# Tuning an antibody Fv against an AlpA family regulator

The target is an AlpA family transcriptional regulator from Cardiobacterium hominis. The site combines a proline-rich loop with neighbouring helices and part of the C-terminal tail.

Target sequence: MIRNISRKEFAARAGLSLRTFDQMIANGQVPTGRKIGSRRFWLEPVVDAWIIRAAGHPYPAPELPEALQAELDDALKNLREAPRDNQPMPA

Starting Fv: VH: EVQLQQPGPVLVKPGASVRMSCKASGYTFTNYYMNWVKQSHGKSLEWIGIIRPKGGITKYNQKFKGKATLTVDTSSSTAYMELNSLTSEDSAVYYCTRDLIRGIVKYGLDYWGQGTSVTVSS VL: DVVLTQTPLSLPVNIGDQASISCKSTKSLVNIFGQNLLDWYLQKPGQSPQLLIYLASNRASGVPDRFSGSGSGTDFTLKISRVEAEDLGVYYCFQNFGDMTFGSGTKLEIK

Co-folded model of the target and the binder:
């Protein structure tokens, strides 16, 4: 079963403050997810894969469909290319 | 208290397979990755592979692909490693070790089993 | 493939001496959050390895403050300010950025 993960829960799972996580969303450093009205949510495998790949961990992560993998790759590219002063800090 | 229990020494013949256990207690098994590490006599430590108990997803050191198979039984909080087609080069101590990661922060391999000594001889 | 080279391979000391162990990586271990994905482990004689330092410089729970880790990128150092008998054994660095790799080990032993 695949869960939908809220903004608050995603940040908590990542060990990031909601403020830092919102800044990362604004900077395109988090996968786009699905937006319905003002709410944004993510499929759980996307959340897991982002957390594992963002820190450079060599851990096994769920495989993603091509479109979701592309969203993840774009977010990770933006994160890697951010200026040093704008790098997110762990919570 | 966190404990990882591994069986005592085993003696096996070349060409056979061996399956060893790592019984976890004192923590929620499905919340932590489990690694396996080989240590041959007089040599450094070699990482074999890692398993995510939630979903049973694995990643192997390329050197051990086809040699080692990692599985878990979440109902018994036990991780397993099977080594096939044993040769004298497989004689070593094999450790299981818990991998503590929380979100994007890795806190290290914080608990280790006592190791299972495998001796392959004819 | 990441290779970790430790120096020295053997480090004879007297109790109370300062000890310093080097670990050099063929590849930068800094991730995009600025974390250095390098750990230090001690394996005492007849025992399993135990975690000393994670993320290059953080002491694990219960590790005395005479142990300190430093370095960034490719060059890392473990220092013991005053060696005690319980510190004897083999020290391994470990990287967890690419494929997981242990260093060759440094044996800390009494002179």
């Amino acid at each position: 079963m695949i869960r939908n993960i809220s903004r608050k829960e995603f940040a908590a799972r990542a060990g990031l403050s909601l403020r830092t996580f919102d800044q990362m969303i604004a900077n395109g450093q988090v996968p786009t997810g699905r937006k319905i009205g003002s709410r944004r949510f993510w499929l759980e495998p996307v959340v897991d894969a982002w957390i594992i790949r963002a820190a450079g961990h060599p851990y096994p992560a769920p495989e993603l469909p091509e479109a979701l993998q592309a969203e993840l790759d774009d977010a990770l590219k933006n994160l890697r290319e951010a200026p040093r002063d704008n790098q997110p800090m762990p919570a | 208290e966190v404990q990882l229990q591994q069986p005592g020494p085993v003696l096996v013949k070349p060409g056979a397979s061996v399956r060893m256990s790592c019984k976890a207690s004192g923590y929620t098994f499905t919340n932590y990755y489990m690694n396996w590490v080989k240590q041959s006599h007089g040599k450094s430590l070699e990482w074999i592979g890692i398993i995510r108990p939630k979903g049973g997803i694995t990643k192997y050191n390329q050197k051990f692909k086809g040699k080692a198979t990692l599985t878990v039984d979440t109902s018994s909080s036990t991780a397993y490693m099977e080594l096939n087609s044993l040769t004298s080069e497989d004689s070593a101590v094999y450790y299981c070790t818990r991998d503590l990661i929380r979100g994007i922060v890795k806190y290290g391999l914080d608990y280790w089993g006592q190791g299972t000594s495998v001796t392959v001889s004819s | 493939d990441v290779v970790l080279t430790q120096t020295p391979l053997s480090l004879p000391v007297n109790i109370g001496d300062q000890a310093s162990i080097s670990c050099k990586s063929t590849k930068s271990l800094v991730n995009i959050f600025g974390q250095n994905l390098l750990d230090w482990y001690l394996q005492k004689p007849g025992q399993s390895p135990q975690l000393l330092i994670y993320l290059a410089s953080n002491r694990a729970s219960g590790v005395p403050d005479r142990f300190s880790g430093s370095g960034s990128g490719t060059d890392f150092t473990l220092k013991i300010s005053r060696v005690e008998a319980e510190d004897l054994g083999v020290y391994y660095c470990f990287q967890n950025f690419g494929d997981m790799t242990f260093g060759s080990g440094t044996k800390l032993e009494i002179k």

All structures and effects on binding here come from computation, with nothing measured. Binder residues carry HC (heavy chain) or LC (light chain), and residues without a prefix belong to the target. Numbering is sequential along each chain.

At the start, the HC loops surround Tyr59 and Pro60 and form salt bridges to Glu44 and Asp48, while CDR-L1 lies against Ala54, Ala55 and Leu79. Each round is compared with the baseline, the best design so far.

## Round 1: LC G34A + LC M100W

This pair is predicted to be neutral and is not kept. LC position 34 makes no steady contact as either residue. LC Trp100 lies against Pro58 and Tyr59 just as the methionine does, so the larger ring finds no new partner.

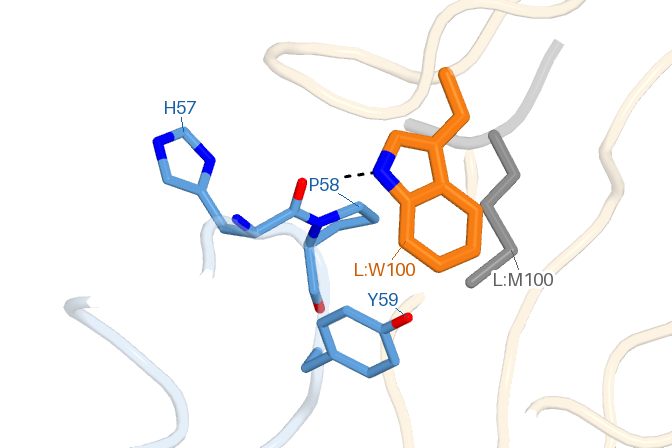
LC M100W beside His57, Pro58 and Tyr59, with the old side chain gray, the new one orange and target residues blue. Each close-up shows one of several predicted models, with close polar atoms joined by dashes; only those that persist from model to model count as bonds in the text.

## Round 2: HC I104W + HC K106V

Predicted binding is reduced, and the baseline stays. In CDR-H3, HC Trp104 reaches Leu16, Ala55 and more of the tail, but a backbone hydrogen bond to Ala14 gives way to one with His57. HC Val106 retains the lysine's contacts with His57 and Tyr59, while the Glu44 salt bridge disappears elsewhere. Touching more residues does not guarantee a better interface.

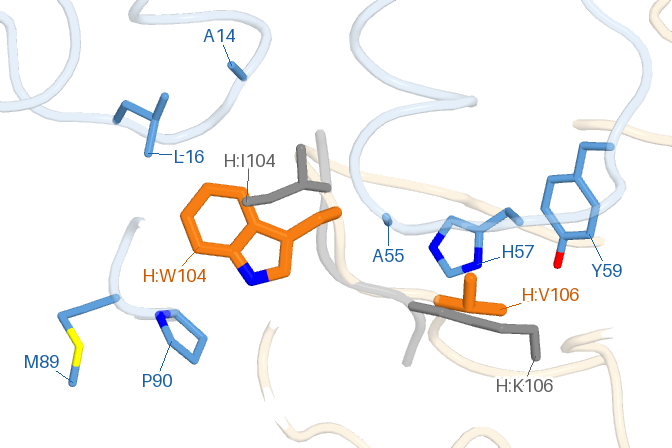
HC I104W + HC K106V among Ala14, Leu16, His57, Tyr59 and Pro90.

## Round 3: HC Y33W + HC R52Y

These mutations are predicted to be deleterious and are dropped. In the baseline, HC Tyr33 rests against Tyr59 and Pro60, and HC Arg52 pairs with Asp48. The variant cannot be placed reliably, so crowding by the new rings is only a guess.

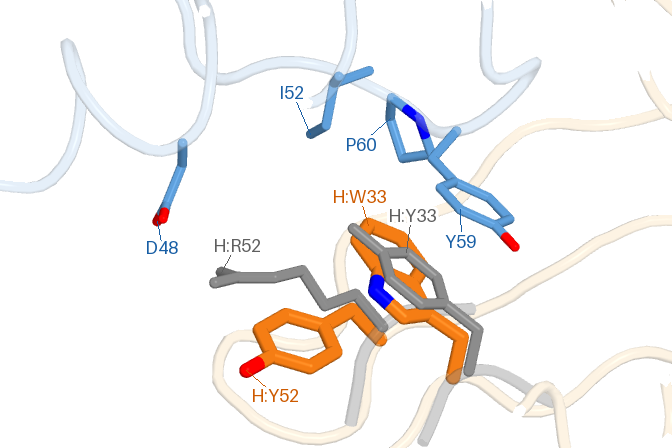
HC Y33W + HC R52Y with Asp48, Tyr59 and Pro60.

## Round 4: HC R102K + LC N96S

The modelled interface improves, making this the new baseline. HC position 102 has no stable contact before or after. In CDR-L3, LC Ser96 stays against Pro58 but gives up the asparagine's hydrogen bond to Tyr59, and nearby LC Gly98 gains a backbone hydrogen bond with Gly56.

The smaller serine may let the loop settle closer, although neither mutation is tested alone. The predicted gain comes despite losing the Glu44 salt bridge and HC hydrogen bonds to the Pro58 and Pro60 backbones.

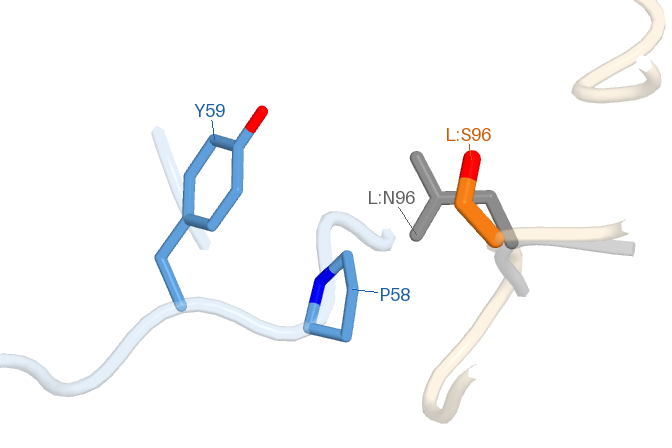
LC N96S next to Pro58 and Tyr59.

## Round 5: HC G103V + LC I32T

The result is a predicted loss, so neither is retained. HC Gly103 makes a backbone hydrogen bond with Arg13, whereas valine only grazes that region, perhaps because a branched residue restricts the turn. LC Thr32 trades isoleucine's nonpolar contacts with Ala54 and Leu79 for a hydrogen bond to the Ala54 backbone. Either change could be responsible.

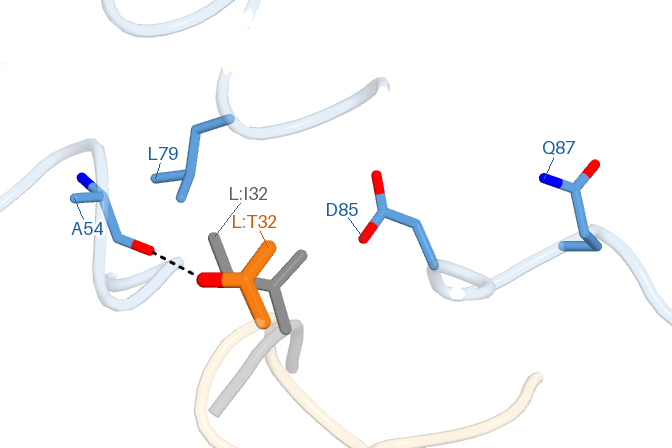
LC I32T near Ala54 and Leu79.

## Round 6: HC D99M + LC N31V

Predicted binding is sharply reduced, and the pair is discarded. HC Asp99 hydrogen bonds to Tyr59, and LC Asn31 to the Ala55 backbone. Their nonpolar replacements hold no steady contact, and the Fv shifts on the target. These short polar side chains probably help fix its position.

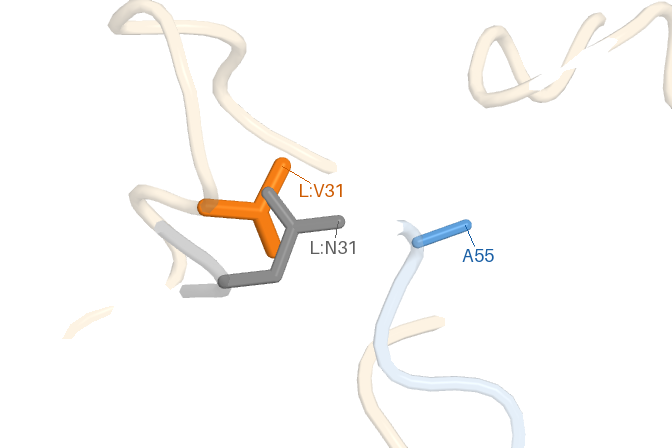
LC N31V beside Ala55.

## Round 7: HC Y33A + HC V105D

This combination is predicted to be harmful and is set aside. HC Ala33 lacks the ring that meets Tyr59 and Pro60, and HC Asp105 loses valine's faint contact with His57. The pose moves, with HC Arg52 leaving Asp48 for Tyr59 and HC Asp99 losing its hydrogen bond there. The missing ring may normally brace that arrangement.

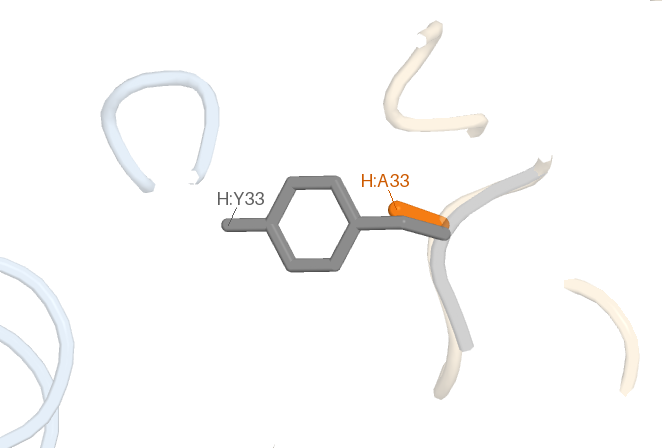
HC Y33A, with the old binder laid onto the new pose.

## Round 8: HC K106S + LC N31D

Here the modelled interface deteriorates, leaving the baseline in place. HC Ser106 replaces lysine's packing against Tyr59 with a hydrogen bond. LC Asp31 loses the bond to the Ala55 backbone, plausibly because aspartate, unlike asparagine, cannot donate a hydrogen to a carbonyl.

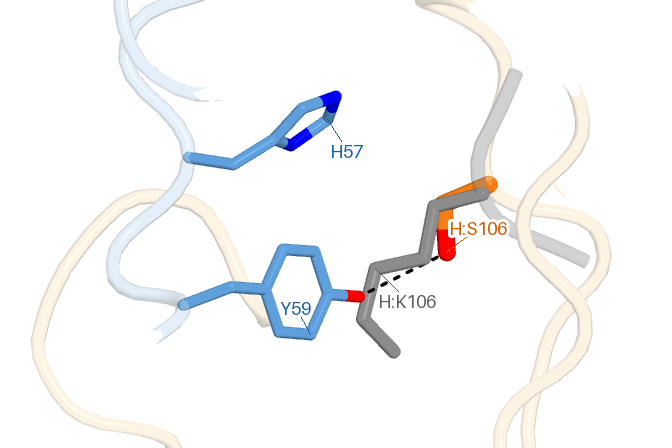
HC K106S beside His57 and Tyr59.

## Round 9: HC K59R + LC N31D

Predicted binding is essentially unchanged, and neither mutation is adopted. HC Arg59 keeps the Pro58 contact but loses Pro60, while LC Asp31 again gives up the Ala55 bond. Losing that bond is thus tolerable here. This points toward the HC mutation in round 8, and more tentatively in round 6, although the arginine could be compensating.

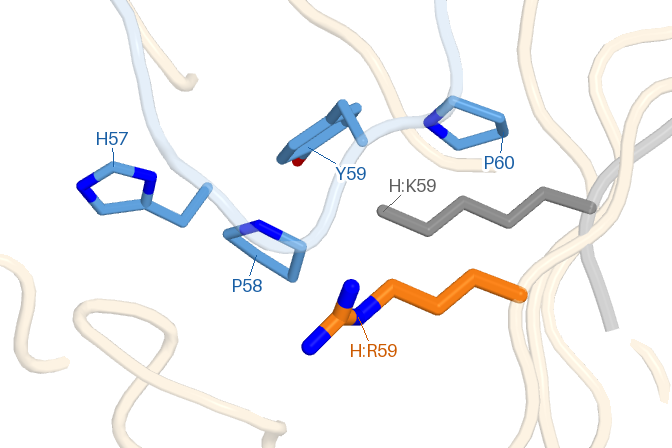
HC K59R along the loop from His57 to Pro60.

## Round 10: HC R52V + HC I57L

These CDR-H2 mutations give a predicted gain, and both carry forward. HC Val52 abandons the Asp48 salt bridge and sits against Pro60. HC Leu57 also touches Pro60, dropping isoleucine's contact with Pro62, while HC Tyr33 loses its own Pro60 contact.

Aliphatic side chains suit a proline ring, and a salt bridge pays a price for shedding water. That may explain the trade, though the two mutations cannot be separated.

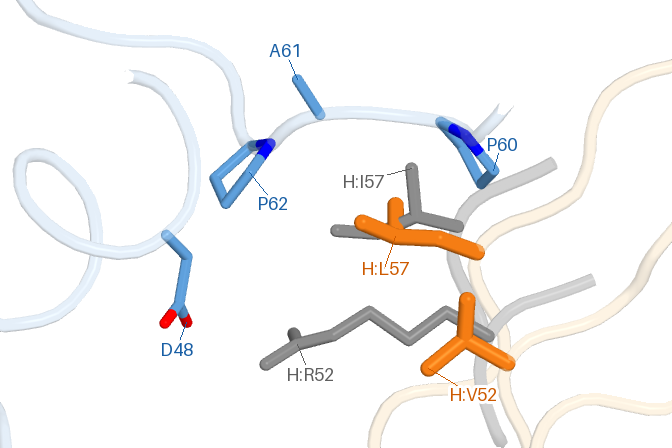
HC R52V + HC I57L with Asp48, Pro60 and Pro62.

## Round 11: HC I50V + LC I32S

The modelled interface improves greatly, and the variant becomes the baseline. HC Val50 still touches Tyr59, and HC Asn35 now hydrogen bonds to that tyrosine. LC Ser32 keeps Leu79 but releases Ala54, while its neighbour LC Phe33 gains contact with Leu79.

Both mutations shrink a side chain, and both new contacts come from unmutated residues. Trimming may give those residues room to engage, but each mutation's share is unknown.

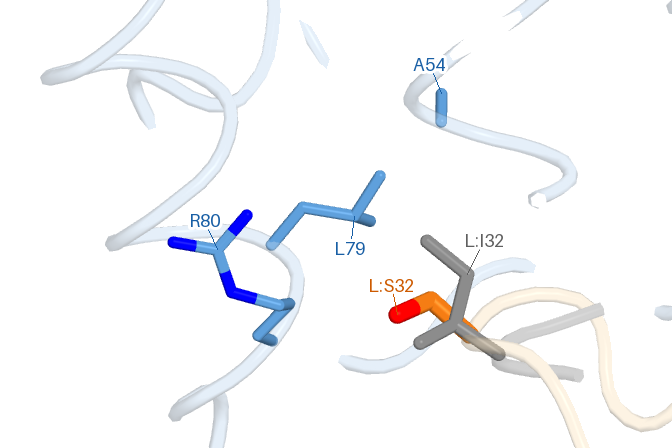
LC I32S near Ala54, Leu79 and Arg80.

## Round 12: HC D99M + LC S32E

A large predicted loss follows, and the baseline holds. LC Glu32 reaches Ala54 and Arg80 as well as Leu79, but HC Met99 loses aspartate's hydrogen bond and packing with Tyr59. HC Asn35 and HC Val50 also let go of that ring. HC D99M has now fared badly with two different partners, which suggests the aspartate matters.

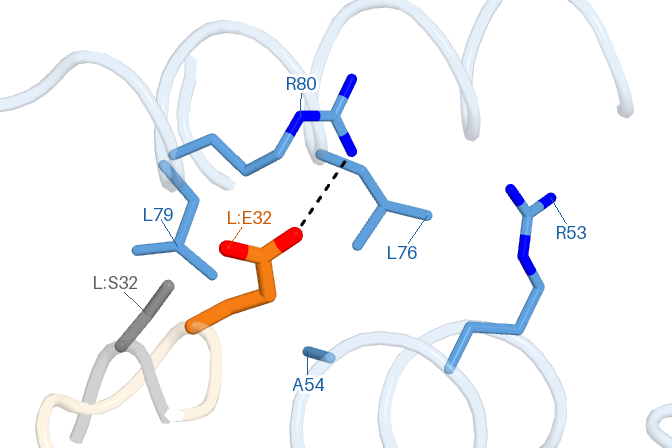
LC S32E among Ala54, Leu79 and Arg80.

## Round 13: HC Y33V + LC G98Y

The pair is predicted to be strongly deleterious and is rejected. HC Val33 still touches Tyr59, though without an aromatic face, and the HC Asn35 hydrogen bond disappears. LC Tyr98 loses glycine's backbone bond with Gly56, possibly because the loop cannot approach as closely with a bulky side chain.

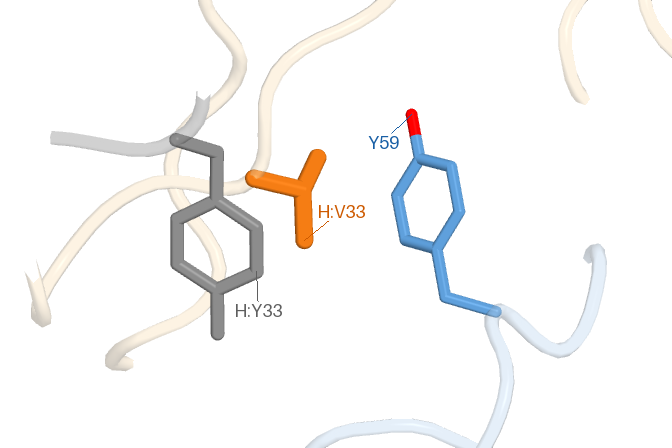
HC Y33V against Tyr59.

## Round 14: HC D99K + HC I104W

Predicted binding is greatly reduced, so both are dropped. No dependable pose emerges, leaving the new contacts unknown. Lysine puts a long, positive side chain where aspartate bonds to Tyr59, a likely cost, but the tryptophan also features in the predicted loss of round 2.

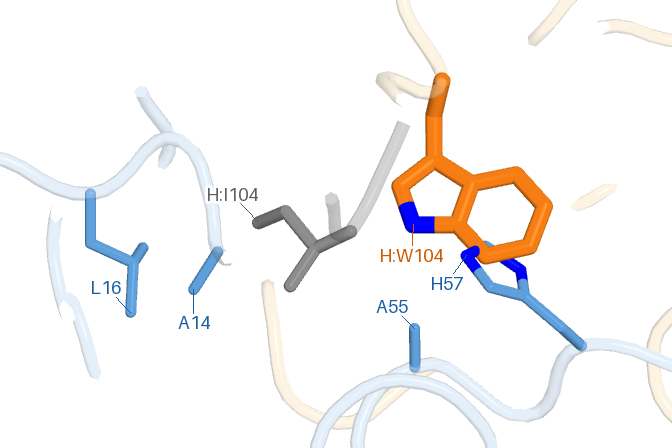
HC I104W near Ala14, Leu16, Ala55 and His57, with the variant laid onto the earlier design's pose.

## Round 15: HC V50T + LC D99E

These changes are predicted to be harmless, but bring no advantage and are not kept. HC Thr50, similar in shape to valine, preserves the Tyr59 contact, suggesting that size matters more than polarity there. LC position 99 only brushes Pro58 with either acidic side chain.

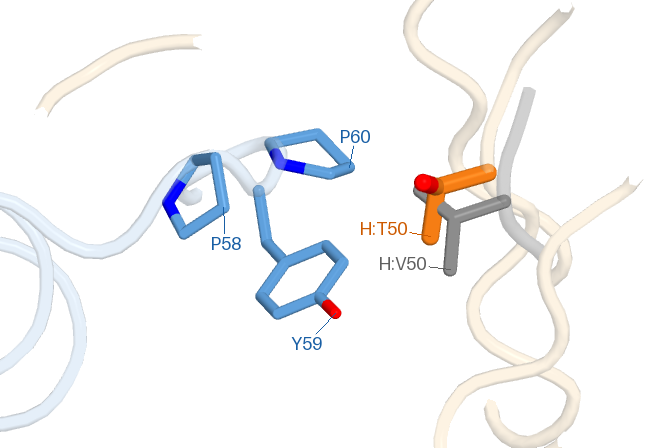
HC V50T beside Pro58, Tyr59 and Pro60.

## Round 16: HC V50F + HC G103S

The modelled interface deteriorates severely, and the baseline stands. Without a trustworthy pose, the explanation is tentative. Phenylalanine may overfill the space that HC Val50 occupies beside Tyr59, and serine may disturb the turn where the HC Gly103 backbone now bonds to His57.

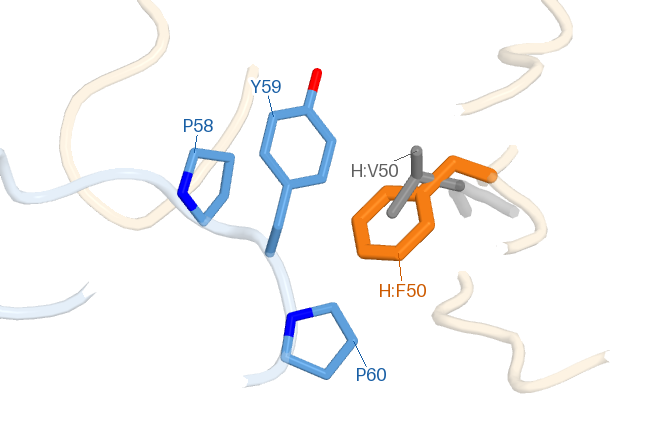
HC V50F with Pro58, Tyr59 and Pro60.

## Round 17: HC G103A + LC L37K

This pair is predicted to be harmful and is not carried forward. HC Ala103 keeps the backbone bond to His57 and adds contact with Ala14. LC Lys37 hydrogen bonds to His57 and the Ala55 backbone, where leucine only skims the surface. These local gains do not explain the outcome, but HC Asn35 loses its bond to Tyr59, which may outweigh them.

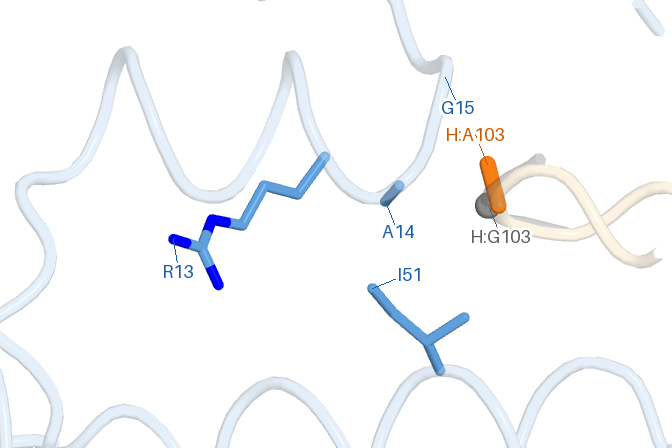
HC G103A near Arg13, Ala14, Gly15 and Ile51.

## The best design and what the target wants

The best design comes from round 11 and shows a large predicted gain over the start. It carries HC I50V + HC R52V + HC I57L + HC R102K + LC I32S + LC N96S.

Final Fv: VH: EVQLQQPGPVLVKPGASVRMSCKASGYTFTNYYMNWVKQSHGKSLEWIGVIVPKGGLTKYNQKFKGKATLTVDTSSSTAYMELNSLTSEDSAVYYCTRDLIKGIVKYGLDYWGQGTSVTVSS VL: DVVLTQTPLSLPVNIGDQASISCKSTKSLVNSFGQNLLDWYLQKPGQSPQLLIYLASNRASGVPDRFSGSGSGTDFTLKISRVEAEDLGVYYCFQSFGDMTFGSGTKLEIK

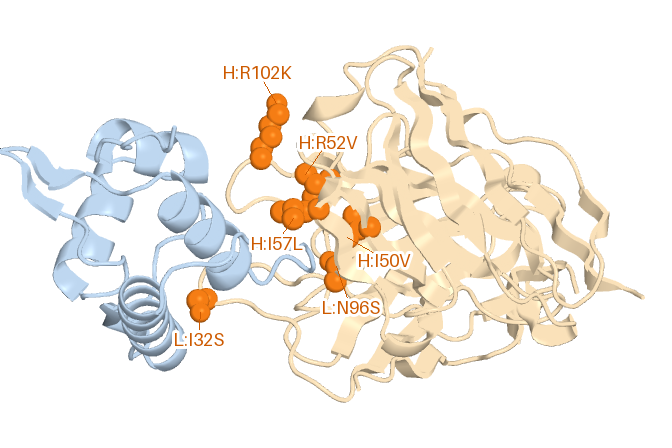
The final complex, with the target pale blue, the binder pale orange and side chains that differ from the start as orange spheres.

The predictions favor a close-fitting pocket for Tyr59, with hydrogen bonds from HC Asp99 and HC Asn35, an aromatic wall from HC Tyr33, and a small branched residue at HC position 50. HC Ile101, HC Lys106 and LC Met100 complete the packing. Next door, Pro60 appears best served by aliphatic residues at HC positions 52 and 57.

On the helical side, the favored arrangement has a small LC Ser32 beside LC Phe33, whose ring meets a hydrophobic patch including Leu16, Met24, Trp50 and Leu79. LC Ser96 rests against Pro58, while LC Asn31, LC Gly98, HC Gly103 and HC Ile104 supply hydrogen bonds involving the backbone.

Since every round pairs two mutations, rules for single positions remain inferences. Still, the predictions argue against replacing HC Asp99 or HC Tyr33, adding side chains at those two glycines, or putting large aromatics at HC positions 50 and 104. They favor preserving the Tyr59 pocket over keeping the starting salt bridges or collecting extra contacts elsewhere.